# Weighing swaps in a nanobody against a HEPN domain protein

The target is a bacterial HEPN domain-containing protein.

Target sequence: MNPESHRRVAERIERSLAVCRDDDWEMQIEAAMLAGTHWANYALHRHGVSEHGADIVHTSMLVVNTLRKYSIVEPDVLRALGEIEELRPLFVRGDVEGGRAAARHALTLLQQIGERARRAG

Starting nanobody, numbered sequentially along the chain: EVQLVESGGGLVKPGGSLRLSCAASGFTVSTSVMAWFRQAPGKEREFVSKIYSIGYLRYADSVKGRFTISRDNAKNSLYLQMNSLRAEDTAVYYCARDFFSGLPGAMIWGQGTLVTVSS

Co-folded model of the target and the binder:
């Protein structure tokens, strides 16, 4: 997917998040992961380190060498995306208390990802 | 070069306290996911505690209420305050940068510091 398609989808998801209700933390965390993944791909394509046909789908599917290559260029984007991914087994697939706070955390990380990704290239 | 250097381990009696330190270089602690793991003799390395970049904290059930993870951004350092120590807390403690949960080789490890809890 080309960089501008990633940006468009990420921004569309972010607009939808802005009107979400506060107590739907599972959906907010999932949407933050999806939008954050689009921003990560946008940034990596803009840096020229990933081909438009080699998008990240799930960070858990990256081989270690690819993860290290991408982290050289955008370490904070990949770190923040990984942090959102770690919330999913606890607050989306699990029943750990604190889902509202976890969703606010995920949205803050998404904002950080978007800010850094917009400076890519 | 990314480096993590643990210190503060030692011999302590049951019920005692220790404060472990981890000095980081080559990256910024305050914008990283940082963790403590431990490895007892003959056992696998196990999760102890984690602090996310924006301050969310996690603890293993076995240490909850006794251990406190913290960081000092000015010193680029991570800490583990260990209170009410028990014999089962005896282990080598490792500071780690946790890049992605569940990804082998995504962790950067310190060399470890030994904590021995004994009468």
């Amino acid at each position: 997917m080309n960089p501008e398609s990633h940006r468009r989808v990420a921004e569309r998801i972010e607009r939808s998040l802005a009107v979400c209700r506060d107590d739907d933390w599972e959906m907010q965390i999932e949407a933050a992961m999806l939008a954050g993944t689009h921003w990560a791909n946008y940034a990596l394509h803009r840096h020229g380190v990933s081909e438009h046909g080699a998008d990240i789908v799930h960070t858990s599917m990256l081989v270690v060498n690819t993860l290290r290559k991408y982290s050289i260029v955008e370490p904070d984007v990949l770190r923040a995306l990984g942090e959102i991914e770690e919330l999913r087994p606890l607050f989306v697939r699990g029943d750990v208390e604190g889902g509202r706070a976890a969703a606010r955390h995920a949205l803050t990380l998404l904002q950080q990802i978007g800010e850094r990704a917009r400076r890519a290239g | 070069e990314v480096q993590l250097v643990e210190s503060g381990g030692g011999l302590v009696k049951p019920g005692g306290s220790l404060r472990l330190s981890c000095a980081a270089s080559g990256f910024t602690v305050s914008t990283s996911v940082m963790a403590w793991f431990r490895q007892a003799p003959g056992k696998e390395r196990e999760f102890v505690s984690k602090i996310y970049s924006i301050g969310y904290l996690r603890y293993a059930d076995s240490v909850k209420g006794r251990f406190t993870i913290s960081r000092d951004n000015a010193k680029n350092s991570l800490y583990l305050q260990m209170n009410s120590l028990r014999a089962e807390d005896t282990a080598v403690y490792y500071c780690a940068r946790d890049f992605f949960s569940g990804l082998p080789g995504a962790m950067i490890w310190g060399q470890g510091t030994l904590v021995t809890v004994s009468s």

Every structure and binding outcome here is a computed prediction, not a laboratory measurement.

## Gly105 to Lys

Does swapping the binder's Gly105 to Lys, in CDR3, impair binding?

Prediction: Yes, binding is impaired. The backbone of Gly105 hydrogen-bonds to target Arg68, whereas the Lys candidate has no reliable pose. A long, positive side chain may sit poorly near that arginine. The starting design remains the running best.

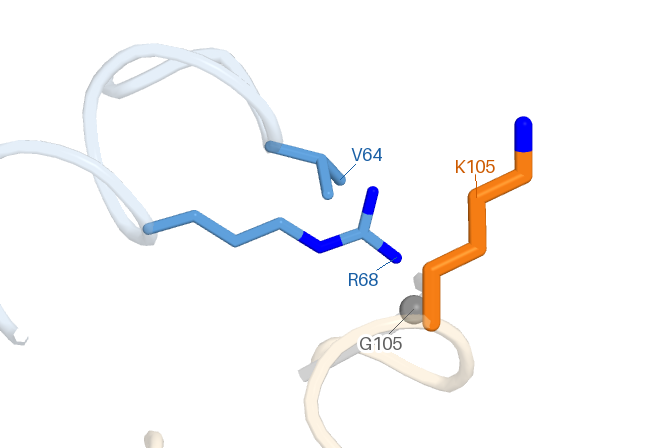
Gly105 to Lys near target Val64 and Arg68, with old side chains in gray, new ones in orange and target residues in blue. Dashes in these pictures mark polar contacts in a single prediction; the description keeps to bonds found in a majority of the models.

## Phe99 to Leu and Ser101 to Pro

Is this pair of CDR3 swaps affinity-enhancing, affinity-reducing or affinity-neutral?

Prediction: Affinity-enhancing. Phe99 rests against target Leu67 and Ser71, while Leu99 only grazes target Arg79. Ser101 touches target Glu86; Pro101 also covers Arg79, Gly82 and Glu83 on that helix, and the binder's Gly102 gains a backbone hydrogen bond to Glu86. Proline may brace the loop, though this candidate cannot separate the swaps. Both carry forward.

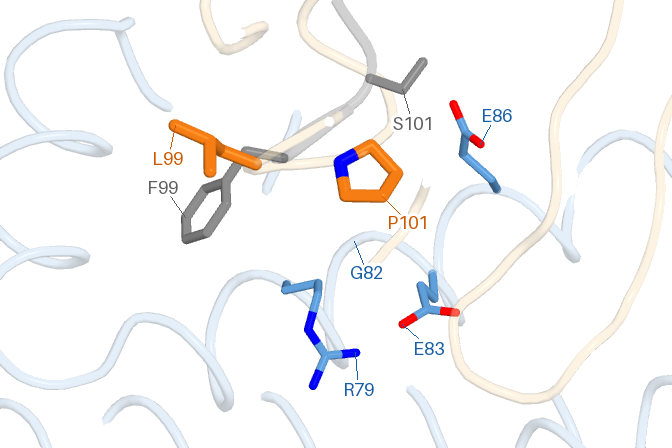
Phe99 to Leu and Ser101 to Pro by target Arg79, Gly82, Glu83 and Glu86, with the old binder overlaid on the new pose.

## Tyr56 to Leu

Good or bad for binding: Tyr56 to Leu in CDR2?

Prediction: Very good. Tyr56 lies against target Leu87, Phe91 and His105. Leu56 keeps His105 and meets target Ala101 and Ala102, while the binder's Leu103 picks up target Ser60. A compact hydrophobic side chain probably nestles better beside the small alanines. The swap joins the running best.

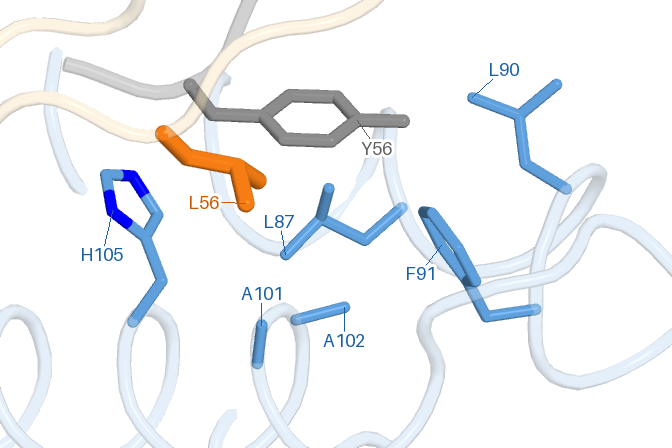
Tyr56 to Leu among target Leu87, Phe91, Ala101, Ala102 and His105.

## Ser53 to Asp

Is Ser53 to Asp, in CDR2, enhancing, neutral or detrimental for affinity?

Prediction: Strongly detrimental. Ser53 hydrogen-bonds to target Arg79 and Glu83, and its backbone also bonds to Glu83. With Asp, no dependable pose emerges. A carboxylate could suit the arginine, but it lacks serine's hydrogen-bond donor and may repel the glutamate.

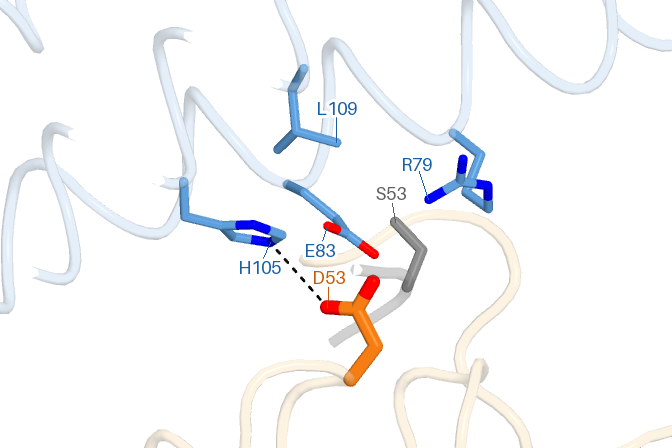
Ser53 to Asp beside target Arg79 and Glu83.

## Pro101 to Ala

How does Pro101 to Ala, in CDR3, change binding?

Prediction: It erodes binding. Pro101 spans target Gly82, Glu83 and Glu86, but Ala reaches only Gly82. Elsewhere, contacts with target Ser60, Ala102 and Leu109 give way to others with Arg68, Arg79 and Leu81. Proline itself therefore matters, perhaps by both filling space and stiffening the loop.

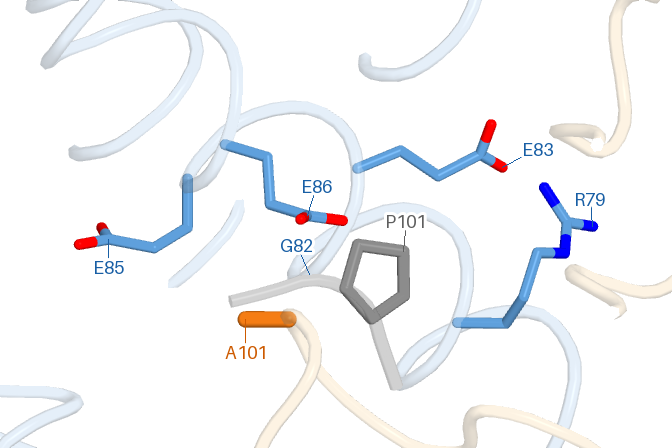
Pro101 to Ala facing target Gly82, Glu83 and Glu86.

## Leu56 to Asn and Leu103 to Ser

Does making these CDR2 and CDR3 leucines polar impair binding?

Prediction: Yes, severely. Asn56 trades target Ala101, Ala102 and His105 for Leu90. Ser103 still touches target Ser60 and adds hydrogen bonds to the backbone of target Thr59 and Leu62. However, the binder shifts: Lys50 loses its salt bridge to target Glu86, and Ser53 its bond to target Arg79. Lost hydrophobic packing may be responsible, but neither swap can be singled out.

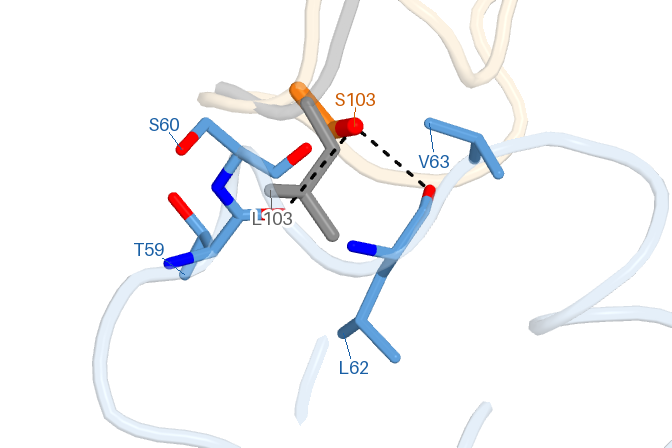
Leu103 to Ser near target Thr59, Ser60 and Leu62, with the old binder overlaid on the new pose.

## Phe100 to Val

Is Phe100 to Val, in CDR3, affinity-enhancing, affinity-reducing or affinity-neutral?

Prediction: Roughly affinity-neutral. The ring touches target Thr59, Leu67 and Leu78, and Val retains only Leu78. The binder's Pro101 gains target Arg79, while Leu56 loses target Ala102. A smaller hydrophobic residue apparently suffices, but offers no clear gain, so Phe100 stays.

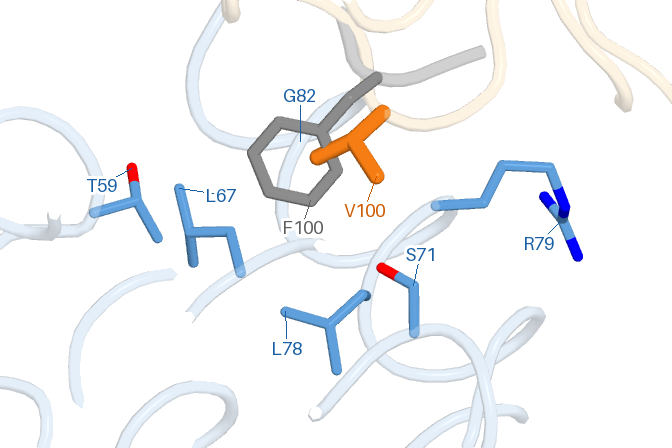
Phe100 to Val among target Thr59, Leu67 and Leu78.

## Ser53 to Phe

Good or bad for binding: Ser53 to Phe?

Prediction: Very bad. Phe has no hydroxyl to offer target Arg79 and Glu83, and the binder cannot be placed with confidence. A bulky nonpolar ring probably crowds this charged pair.

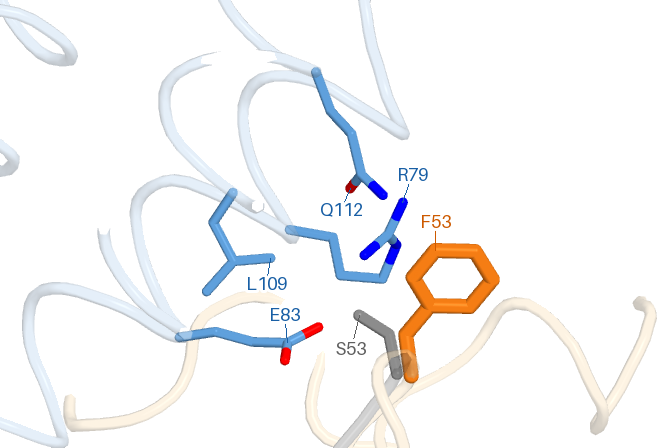
Ser53 to Phe near target Arg79, Glu83, Leu109 and Gln112.

## Ser53 to Asn

How would you classify Ser53 to Asn for affinity: enhancing, neutral or detrimental?

Prediction: Strongly detrimental. Asn is uncharged and can form hydrogen bonds, yet the pose becomes uncertain. Polarity alone seems insufficient; bridging target Arg79 and Glu83 may require the short reach and geometry of a hydroxyl.

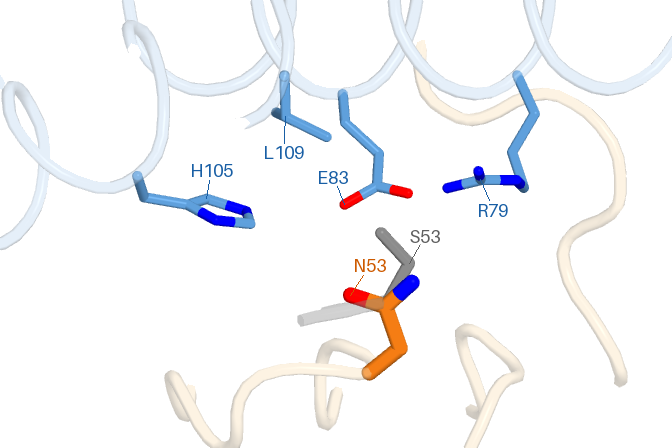
Ser53 to Asn beside target Arg79 and Glu83.

## Arg58 to Gln

What does Arg58 to Gln, in CDR2, do to binding?

Prediction: It erodes binding sharply. Both side chains lean on target Leu90, although the binder's Leu56 and Leu103 lose touch with target Ala102 and Ser60, respectively. These modest contact changes do not explain so large a drop.

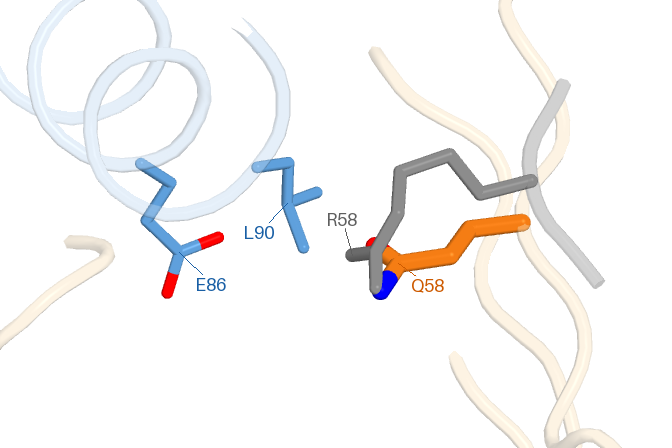
Arg58 to Gln near target Glu86 and Leu90.

## Ser53 to Thr

Does Ser53 to Thr impair binding?

Prediction: No, binding is left about intact. Thr preserves serine's hydrogen bonds to target Arg79 and Glu83 and also presses against both. Set beside Asp, Phe and Asn, this suggests that a small hydroxyl side chain is what counts. The running best keeps Ser.

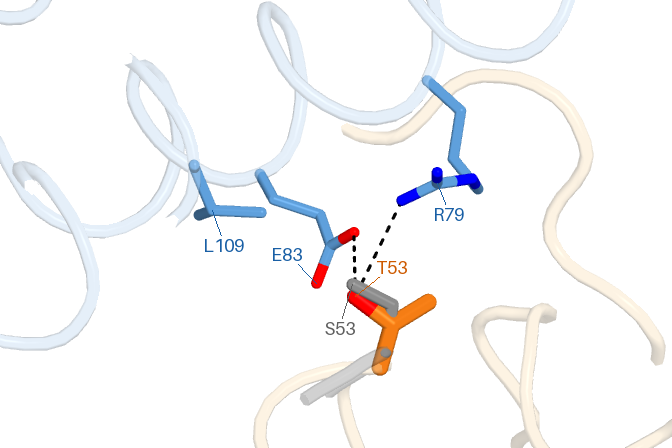
Ser53 to Thr with target Arg79, Glu83 and Leu109.

## Arg58 to Glu and Pro101 to Ala

Together, are these swaps affinity-enhancing, affinity-reducing or affinity-neutral?

Prediction: Greatly affinity-reducing. Beforehand, Arg58 meets target Leu90 and Pro101 covers target Gly82, Glu83 and Glu86; afterward, there is no trustworthy pose. Ala101 is already unfavorable alone, and Glu58 may add repulsion from the target's acidic helix.

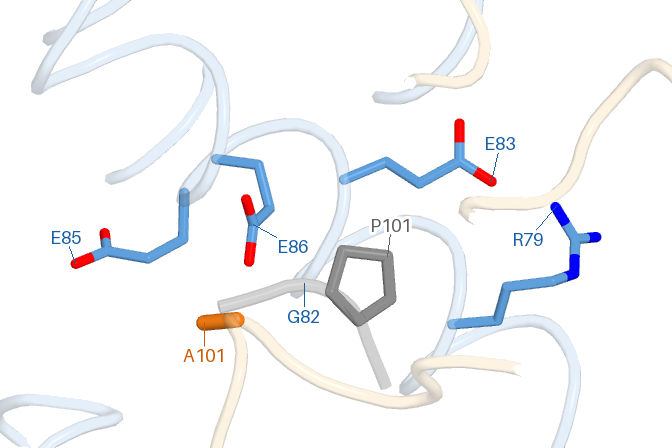
Pro101 to Ala alongside target Gly82, Glu83 and Glu86.

## Pro101 to Arg and Gly102 to Lys

Good or bad for binding: these two positive residues in CDR3?

Prediction: Very bad. Pro101 fits against the helix bearing target Glu83 and Glu86, and the Gly102 backbone bonds to Glu86. Despite its complementary charges, the candidate finds no convincing pose. Long side chains may disrupt the close-fitting loop, though each swap's share is unknown.

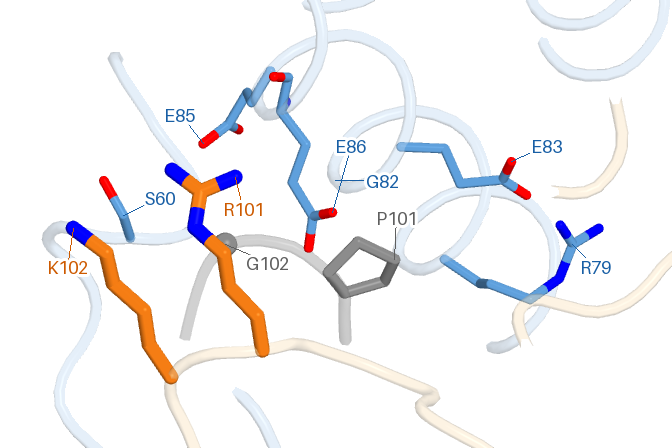
Pro101 to Arg and Gly102 to Lys near target Ser60, Glu83, Glu85 and Glu86.

## Asp98 to Asn

Is the effect of Asp98 to Asn, in CDR3, enhancing, neutral or detrimental?

Prediction: Detrimental. Asp98 sits near the like-charged target Glu86, and Asn turns that pairing into a hydrogen bond. Yet the binder's Phe100 loses contact with target Leu78. The local chemistry does not explain the decline; Asp may help shape the loop.

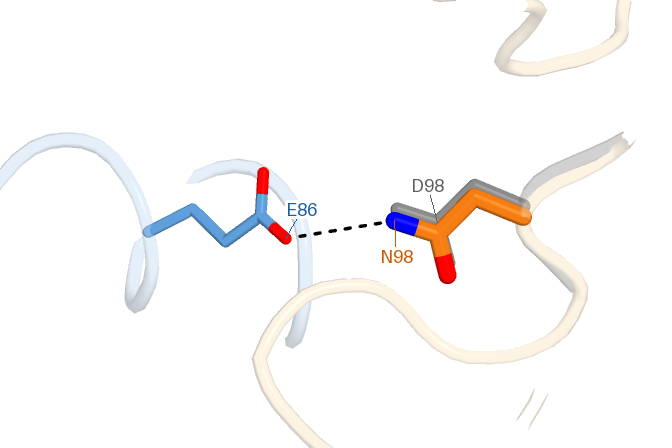
Asp98 to Asn next to target Glu86.

## Ile54 to Leu

How does Ile54 to Leu, in CDR2, change binding?

Prediction: It boosts binding. Both isomers lie against target His105, Thr108 and Leu109, so their partners alone do not explain the gain. Leucine branches farther from the backbone and may fit this helix face more comfortably. The swap enters the running best.

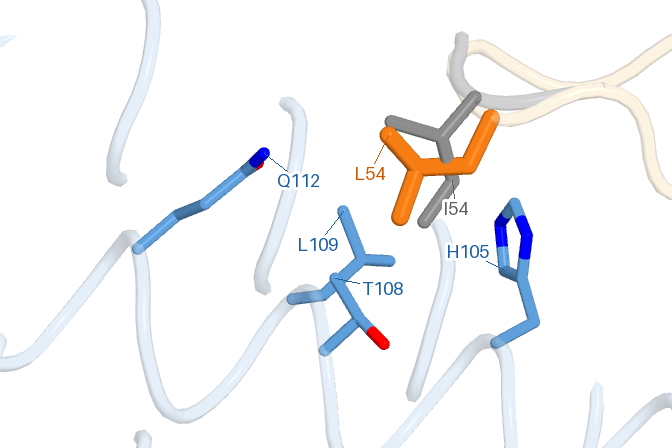
Ile54 to Leu against target His105, Thr108 and Leu109.

## Tyr52 to Arg and Ser53 to Met

Do these neighboring CDR2 swaps impair binding?

Prediction: Yes, greatly. Tyr52 contacts target Glu83, Glu86 and His105 and hydrogen-bonds to Glu86, while Ser53 bridges target Arg79 and Glu83. Replacing both leaves the pose unresolved. Losing the hydroxyl at 53 could be enough, so the effect of Arg52 remains unknown.

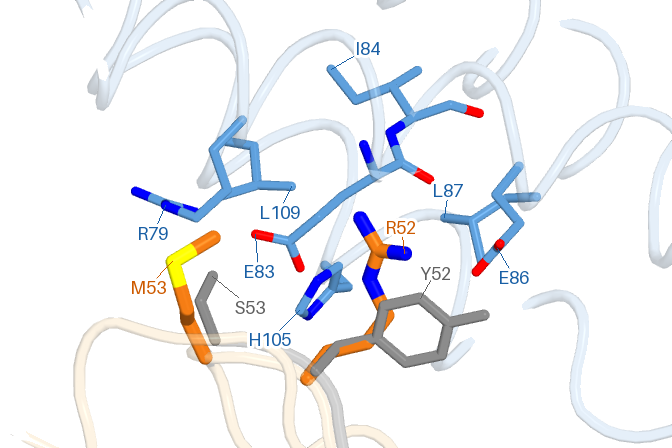
Tyr52 to Arg and Ser53 to Met near target Arg79, Glu83, Glu86 and His105, with the candidate overlaid on the earlier pose.

## Leu56 to Phe and Pro101 to Ala

Is this CDR2 and CDR3 combination affinity-enhancing, affinity-reducing or affinity-neutral?

Prediction: Affinity-reducing. Phe56 keeps leucine's target partners, Leu87, Ala101, Ala102 and His105, and adds Phe91. The binder's Ala101 retains only target Glu86, and Gly102 loses its backbone bond to that residue. Removing proline is unfavorable by itself, so Phe56 need not be at fault.

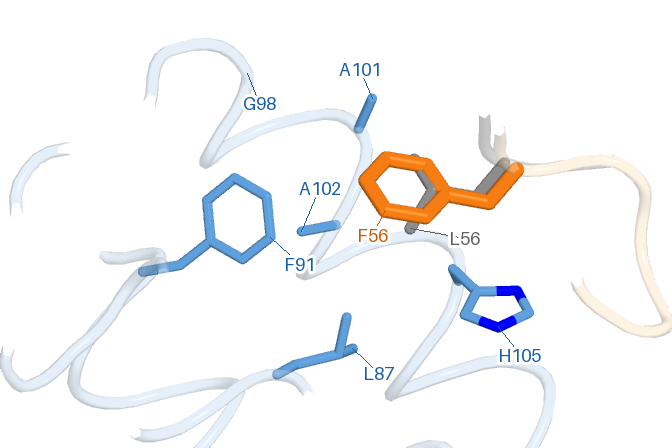
Leu56 to Phe among target Leu87, Phe91, Ala101, Ala102 and His105.

## What the predictions favor

The best design overall carries Ile54 to Leu, Tyr56 to Leu, Phe99 to Leu and Ser101 to Pro. It is predicted to bind far better than the start, with a confidently modelled interface.

Final sequence: EVQLVESGGGLVKPGGSLRLSCAASGFTVSTSVMAWFRQAPGKEREFVSKIYSLGLLRYADSVKGRFTISRDNAKNSLYLQMNSLRAEDTAVYYCARDLFPGLPGAMIWGQGTLVTVSS

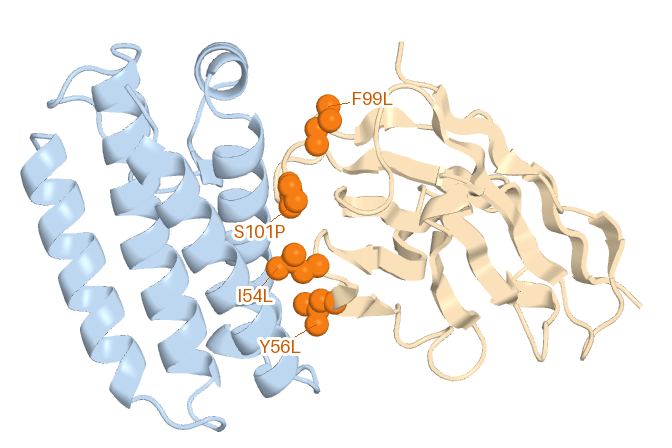
The final complex, with the target in pale blue, the binder in pale orange and side chains that differ from the start as orange spheres.

The predictions favor a binder that grips the target's charged helix with precisely placed polar groups. Binder position 53 needs a small hydroxyl, Ser or Thr, to bridge target Arg79 and Glu83. Lys50, Tyr52 and the Gly102 backbone converge on target Glu86, with Pro101 fitted against the same helix.

Around that core, hydrophobic side chains are favored: Leu54 and Leu56 along the helix bearing target His105, Phe or Val at 100 by target Leu78, and possibly Leu103 by target Ser60. Arg58 and Asp98 are worth keeping, although their contacts do not fully show why.

The predictions argue against Asp, Asn or Phe at binder position 53, replacing Pro101, putting Lys at 105, and making 56 and 103 polar together. An added hydrogen bond or complementary charge is no guarantee of improvement, so judge each swap by how the whole interface responds.